# Designing a nanobody against an AlpA family transcriptional regulator

The target is an AlpA family transcriptional regulator from Rhodobacterales.

Target sequence: MTALTNSTAIPAEPPKFSPAALVPNALLRTPDVCAVTGMARPTLYEAMAKGIFPRPIKLGEKSSAWGAAEVNMWCAYRLAGKTEDQLKTLVIELTEARKHCA

Starting nanobody, numbered sequentially along the chain: QVQLVESGGGLVQAGGSLRLSCAASGATSSLFRMTWFRQAPGKEREFVAAVYLIGGMTTYLPSVKGRFTISRDNAKNTVYLQMSSLKPEDTAVYYCGGTDFNSPKTFYNPDYWGQGTQVTVSS

Here is the predicted structure of the unmutated complex.
Amino acid sequence: MTALTNSTAIPAEPPKFSPAALVPNALLRTPDVCAVTGMARPTLYEAMAKGIFPRPIKLGEKSSAWGAAEVNMWCAYRLAGKTEDQLKTLVIELTEARKHCA
Amino acid sequence: QVQLVESGGGLVQAGGSLRLSCAASGATSSLFRMTWFRQAPGKEREFVAAVYLIGGMTTYLPSVKGRFTISRDNAKNTVYLQMSSLKPEDTAVYYCGGTDFNSPKTFYNPDYWGQGTQVTVSS
């Protein structure tokens, strides 16, 4: 990405990067998570099914989100070269942490 | 093996502040979470705060959030708990716990424990 305008072209779509992902307490929806993690939506759902990405929290009957801190932790583990088994461990830990913490 | 040593406890008046330290030594490269717990007389051990050594996420017991801050000094392999606006109900023995990356555990069961440091908050 260049911080310059996007080369004067007028893209119809907003940038993929979501500034909300930089705020630890922010809630991220699927498009934000995909943008931050670099995963396409099908890949994200597969990762959740395999237990290598945390499932979202419910905000209402049909509304779900992830905490930005959890998504950023996942990205940090990927950048550190952690294996899928180590990511499964992280997911279990993050899910348990939701029960005990603010 | 990892050894954890807490320090910084003591007697303080309500409204006061203390900073606890947890120095880690030994095979510390496998640690992924450092946690503070506390136990008041006659009560079960209680989670207080945690910090994850990759990514830096922190979590807090709701009753201490905004008053306590967990942090780390990577150069000294030391985790701190800065406690402010202390209340008599914060009186407890405070324990440092360390969780090994290769030994997944429940949230309340770290692999290594320190011996604890007493914090007493007088009214």

All structures and outcomes here come from computed predictions, not from measurements of binding.

## CDR3 and the target's C-terminal end

Variant 1 makes two edits to the starting nanobody, T to Y at position 59 in CDR2 and F to P at position 107 in CDR3. Predicted affinity decreases sharply. Originally, binder T59 rests against target C101, and binder F107 covers target A97 and H100. The variant cannot be placed reliably on the target, so there are no new contacts to show which edit is responsible. The starting sequence remains the working design.

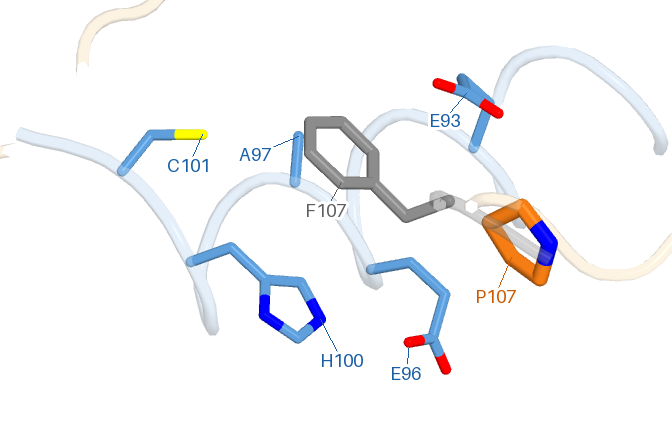
F to P at position 107, laid onto the earlier pose near target A97 and H100, with the old side chain gray, the new one orange and target residues blue. The close-ups each come from a single predicted structure, whose polar contacts are dashed; the discussion ignores those that don't recur across predictions.

Variant 2 combines F to L at position 32 in CDR1 with F to P at position 107 and Y to G at position 108 in CDR3. It comes out ahead in the prediction. Where binder F32 meets only target E93, L32 also reaches Y77 and L90. In CDR3, the aromatic contacts with target A97 and H100 give way to P107 lying against target I92 and E96, and to a hydrogen bond from the G108 backbone to target E93.

CDR2 adjusts too. Binder Y52 trades its packing and hydrogen bond with the target E93 side chain for contact with L90 and L94, and binder I54 gains target A80. Removing bulky rings may let the loops settle differently, although no single edit can take the credit. All three enter the working design.

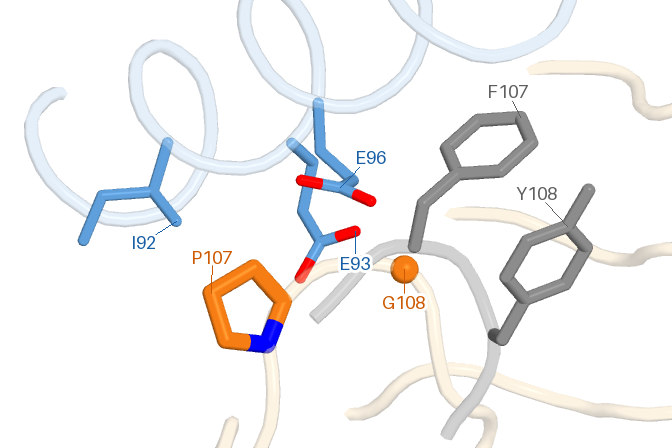
F to P at position 107 and Y to G at position 108 beside target I92, E93 and E96, with the old binder laid onto the new pose.

## The loops facing target Y77 and E93

Variant 3 changes L to Y at position 32 and Y to H at position 52. The modelled interaction gets much weaker. In the working design, binder L32 and Y52 share target L90, and Y52 also touches target M73 and L94 and hydrogen bonds to the E93 backbone. No dependable arrangement emerges for the variant. A larger residue at 32 may crowd this surface, or the more polar histidine may cover it poorly. Neither edit is kept.

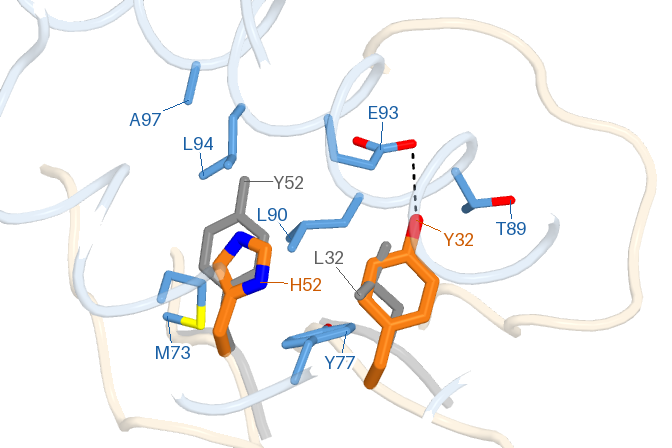
Y to H at position 52 and L to Y at position 32, with target M73, Y77, L90, E93 and L94.

In variant 4, the CDR3 edits are F to Y at position 101 and G to N at position 108. This pair falls far behind in the prediction. Binder F101 ordinarily sits against target Y77, K82 and Q86, with a backbone hydrogen bond to T89. The edits add a hydroxyl to that ring and put a side chain where the binder backbone bonds to target E93. Either could disturb the fit, but the variant's placement is too uncertain to tell. Both are dropped.

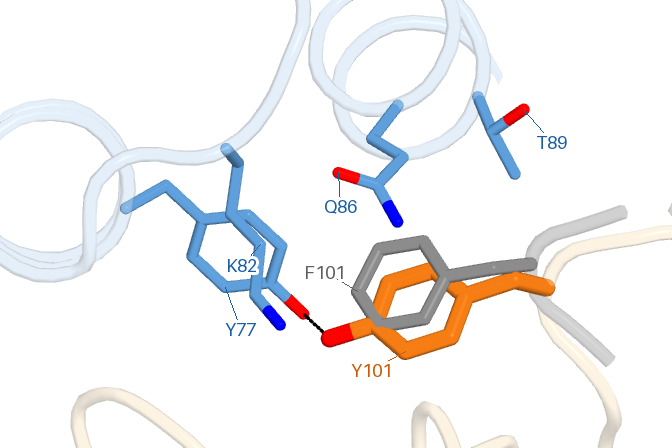
F to Y at position 101 among target Y77, K82, Q86 and T89.

Variant 5 pairs T to S at position 106 with G to N at position 108. Predicted affinity decreases greatly, and the model finds no trustworthy complex. Binder T106 only grazes target E93, so suspicion falls on the asparagine shared with variant 4. Glycine may allow a close backbone approach that asparagine hinders, though that edit is not tested alone. The working design stays as it is.

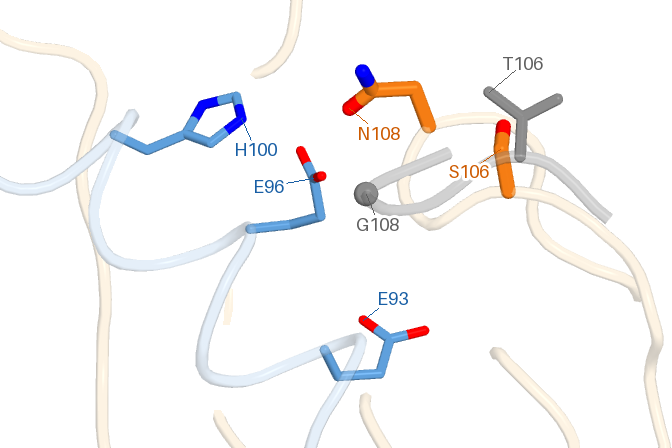
G to N at position 108 and T to S at position 106 near target E93, E96 and H100.

Variant 6 edits each CDR: R to M at position 33, M to I at position 57 and P to F at position 107. The modelled interaction becomes far weaker, with no well-defined binding geometry. Methionine cannot replace the salt bridge from binder R33 to target E93. Branched isoleucine may fit target A69, M73 and L94 less well than the flexible binder M57, and phenylalanine removes the proline that meets target I92 and E96. Any of these could matter, and none is retained.

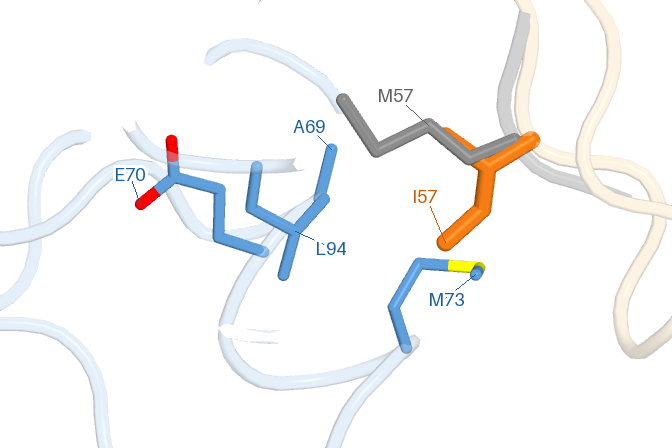
M to I at position 57, laid onto the earlier pose beside target A69, E70, M73 and L94.

Variant 7 carries one CDR3 edit, T to N at position 99, and comes out behind in the prediction. Binder T99 sits snugly against target E93, whereas N99 hardly reaches it. Threonine's branched shape probably supplies close contact that the more polar asparagine does not. T99 stays.

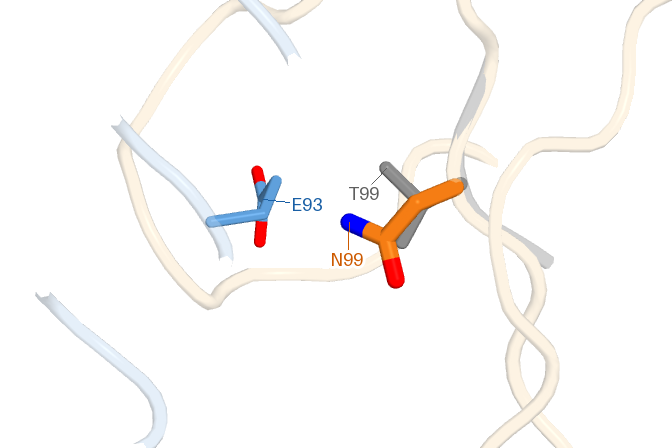
T to N at position 99 next to target E93.

## CDR2 and the target's helical surface

Variant 8 introduces I to R at position 54 in CDR2 and P to N at position 104 in CDR3. A large decrease in predicted affinity follows. Binder I54 occupies a mostly nonpolar patch formed by target A76, Y77 and A80, while binder P104 touches target T89. The variant has no reliable docked structure. A long, charged arginine seems ill suited to that patch, but this comparison cannot separate the edits, and both are set aside.

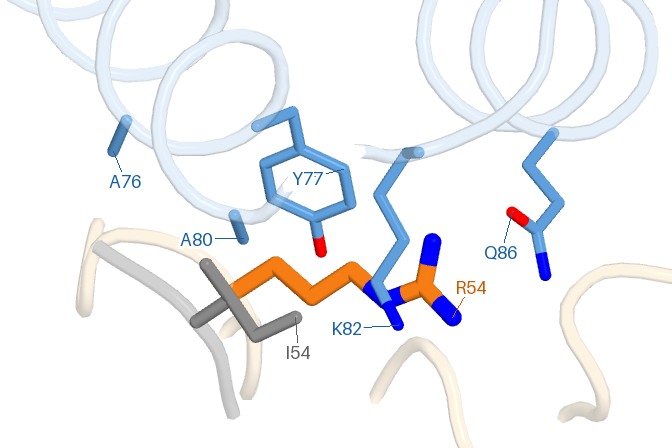
I to R at position 54, laid onto the earlier pose near target A76, Y77, A80 and K82.

With Y to R at position 52 alone, variant 9 lands far behind in the prediction. The binder loses the ring that covers target M73, L90 and L94, and no convincing placement remains. Although target E93 offers a negative charge nearby, the position appears to need nonpolar coverage more than a possible salt bridge. The working design keeps Y52.

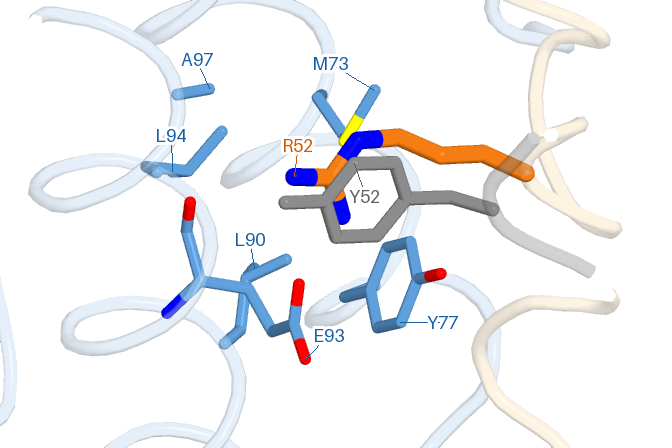
Y to R at position 52, facing target M73, L90, E93 and L94.

## The target stretch from I92 to H100

Variant 10 changes R to K at position 33 in CDR1. Predicted affinity increases. Both side chains lie against target E93 and form a salt bridge with it, so the contacts do not explain the difference. Lysine's smaller charged group may simply be easier to accommodate. K33 joins the working design.

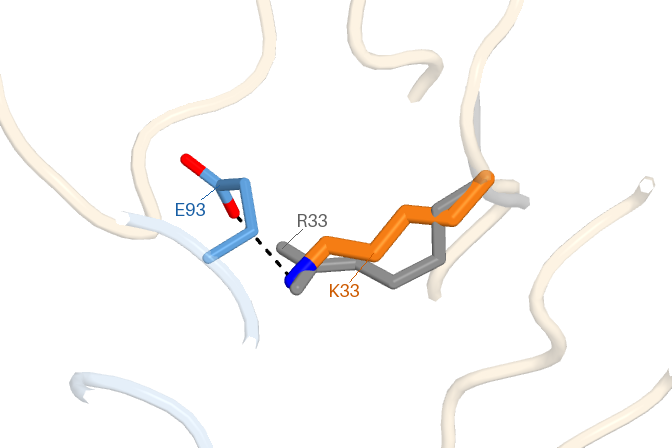
R to K at position 33 opposite target E93.

The edit in variant 11 is P to V at position 107, and the modelled interaction gets much weaker. Valine still touches target I92 and E96, and binder K65 gains a hydrogen bond to the backbone of target A102. However, the backbone bond from binder G108 to target E93 disappears. Proline restricts backbone rotation, so it plausibly holds its neighbor in position for that bond. P107 is retained.

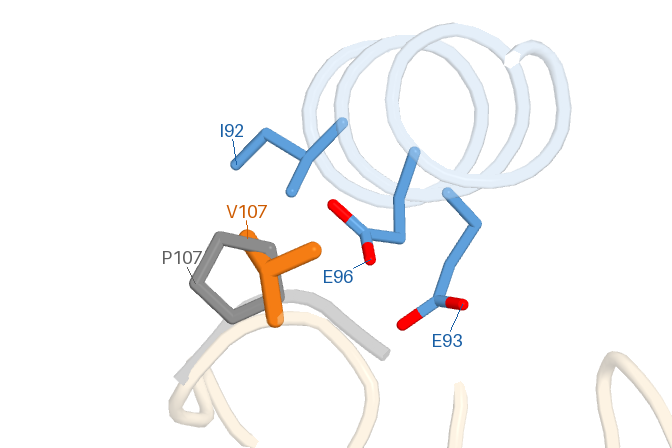
P to V at position 107 alongside target I92, E93 and E96.

Variant 12 makes the CDR2 edit T to Y at position 59 by itself. It comes out ahead in the prediction and becomes the working design. Binder T59 by now only brushes target A97, while the longer tyrosine lies against both A97 and H100. Binder Y52 also gains contact with target E93 and a hydrogen bond to the L94 backbone, and binder I54 gains a backbone hydrogen bond to target Y77.

Both edits of variant 1 are now in the working design. Their effect therefore seems to depend on the surrounding residues.

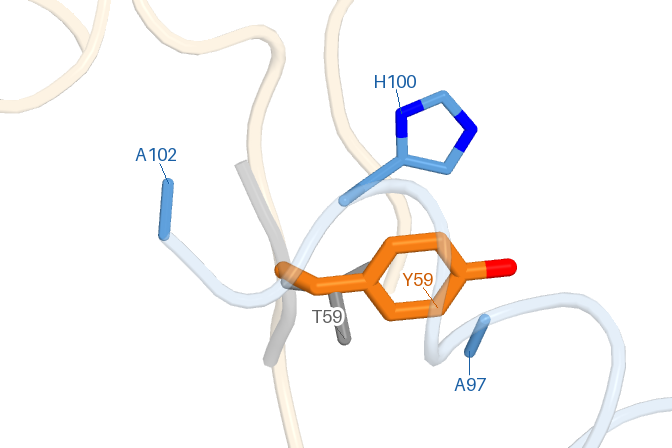
T to Y at position 59 with target A97, H100 and A102.

## The surface around target M73, Y77 and L90

Variant 13 combines L to N at position 32 in CDR1 with G to R at position 55 in CDR2. Predicted affinity decreases steeply. At this stage binder L32 nestles among target Y77, T89, L90 and E93, with a backbone hydrogen bond to Y77, and binder G55 just skims target M73 and A76. The variant's position is unresolved. Lost nonpolar contact at 32 and added bulk at 55 are both plausible causes, and neither edit goes forward.

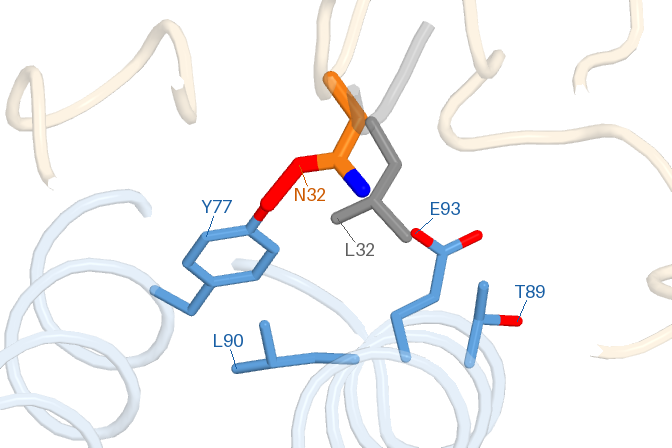
L to N at position 32 among target Y77, T89, L90 and E93.

Variant 14 has three edits: L to F at position 32, Y to F at position 52 and Y to T at position 59. The modelled interaction gets weaker. Binder F32 keeps target T89 and E93 but loses Y77 and L90. Binder F52 preserves the ring's contacts without its hydrogen bonds, and binder T59 touches target C101 instead of A97 and H100. The bond from binder I54 to target Y77 is lost too, as is the contact of binder T99 with target E93. The cost cannot be assigned to one edit, and the working design is unchanged.

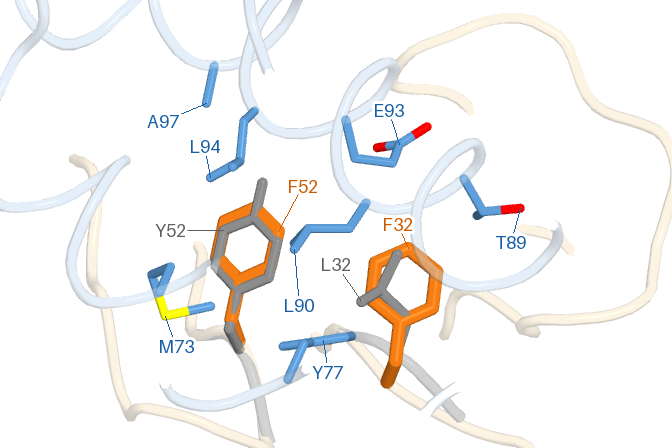
Y to F at position 52 and L to F at position 32 against target M73, Y77, T89, L90, E93 and L94.

Variant 15 brings together I to R at position 54, Y to T at position 59 and G to Y at position 108. It finishes far behind in the prediction, without a credible bound arrangement. The edits put charge on the target patch around A76 and A80, remove the ring from target A97 and H100, and add bulk near target E93. Arginine at 54 again accompanies a large loss, though again in company. All three edits are discarded.

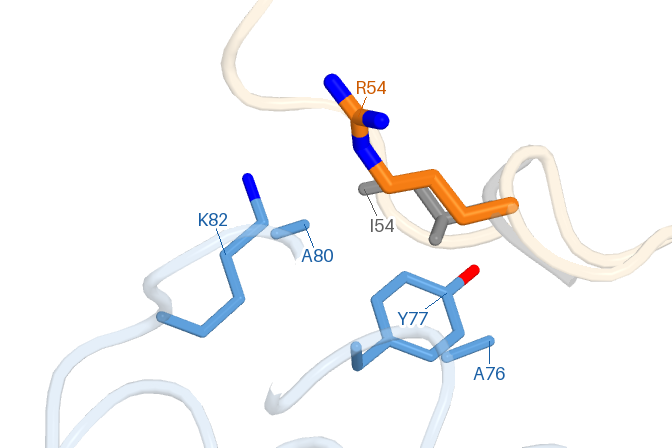
I to R at position 54 beside target A76, Y77, A80 and K82.

Variant 16 pairs Y to F at position 52 with P to N at position 104. Predicted affinity increases, and both edits are kept. Binder F52 still covers target M73, L90, E93 and L94, so tyrosine's hydrogen bonds to the target backbone appear dispensable. Binder position 104 now makes no lasting contact as either residue, and framework P62 gains contact with target A102. These small changes do not clearly explain the gain or show which edit produces it. They do suggest that the losses in variants 8 and 14 owe more to the accompanying edits.

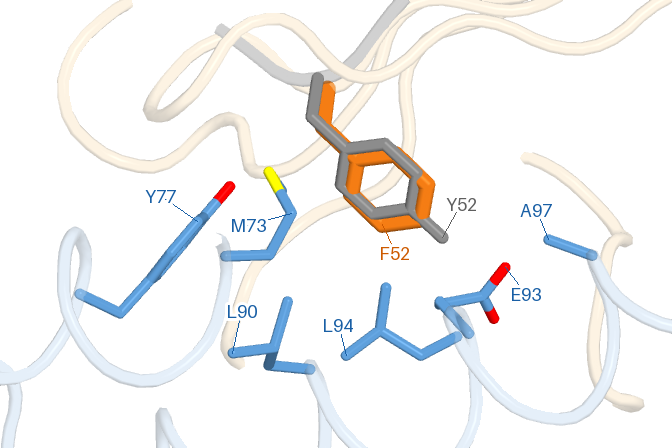
Y to F at position 52 with target M73, L90, E93 and L94.

## The assembled interface

Variant 16 is the best design overall. It comes out far ahead of the start in the prediction, and its interface is modelled with confidence. It differs from the starting nanobody by carrying L32, K33, F52, Y59, N104, P107 and G108.

Final sequence: QVQLVESGGGLVQAGGSLRLSCAASGATSSLLKMTWFRQAPGKEREFVAAVFLIGGMTYYLPSVKGRFTISRDNAKNTVYLQMSSLKPEDTAVYYCGGTDFNSNKTPGNPDYWGQGTQVTVSS

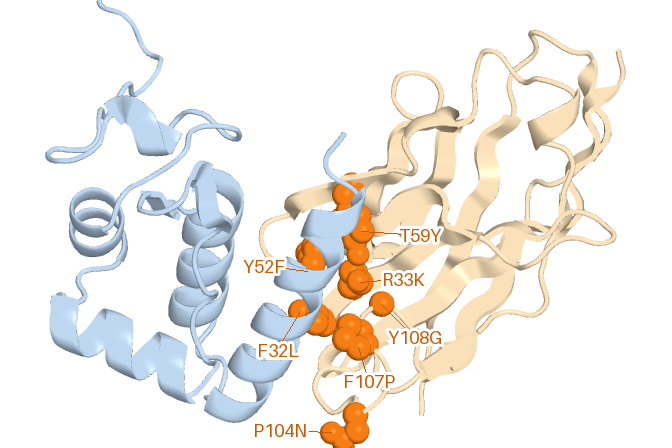
The whole final complex, with the target pale blue, the binder pale orange and the side chains that differ from the start as orange spheres.

## What this target wants from a binder

The predictions favor nonpolar coverage of the target's helices. Leucine at binder position 32 reaches target Y77 and L90, and phenylalanine or tyrosine at 52 covers target M73, L90 and L94. Binder I54 and M57 extend this surface toward target A80 and A69, respectively. At the edges, binder F101 meets target Y77, K82 and Q86, while binder Y59 and framework F47 meet target H100.

Target E93 is the polar center. Around it, the predictions favor a positive charge at binder position 33, with lysine ahead of arginine, and a close-fitting threonine at 99. They also favor proline and glycine at 107 and 108, which appear to present the binder backbone for a hydrogen bond.

The clearest binder residues to avoid are arginine at 52, valine at 107 and asparagine at 99, each of which lowers predicted affinity on its own. Arginine at 54, asparagine at 108, and aromatic or polar replacements for L32 also look unfavorable, although that evidence comes only from combined edits.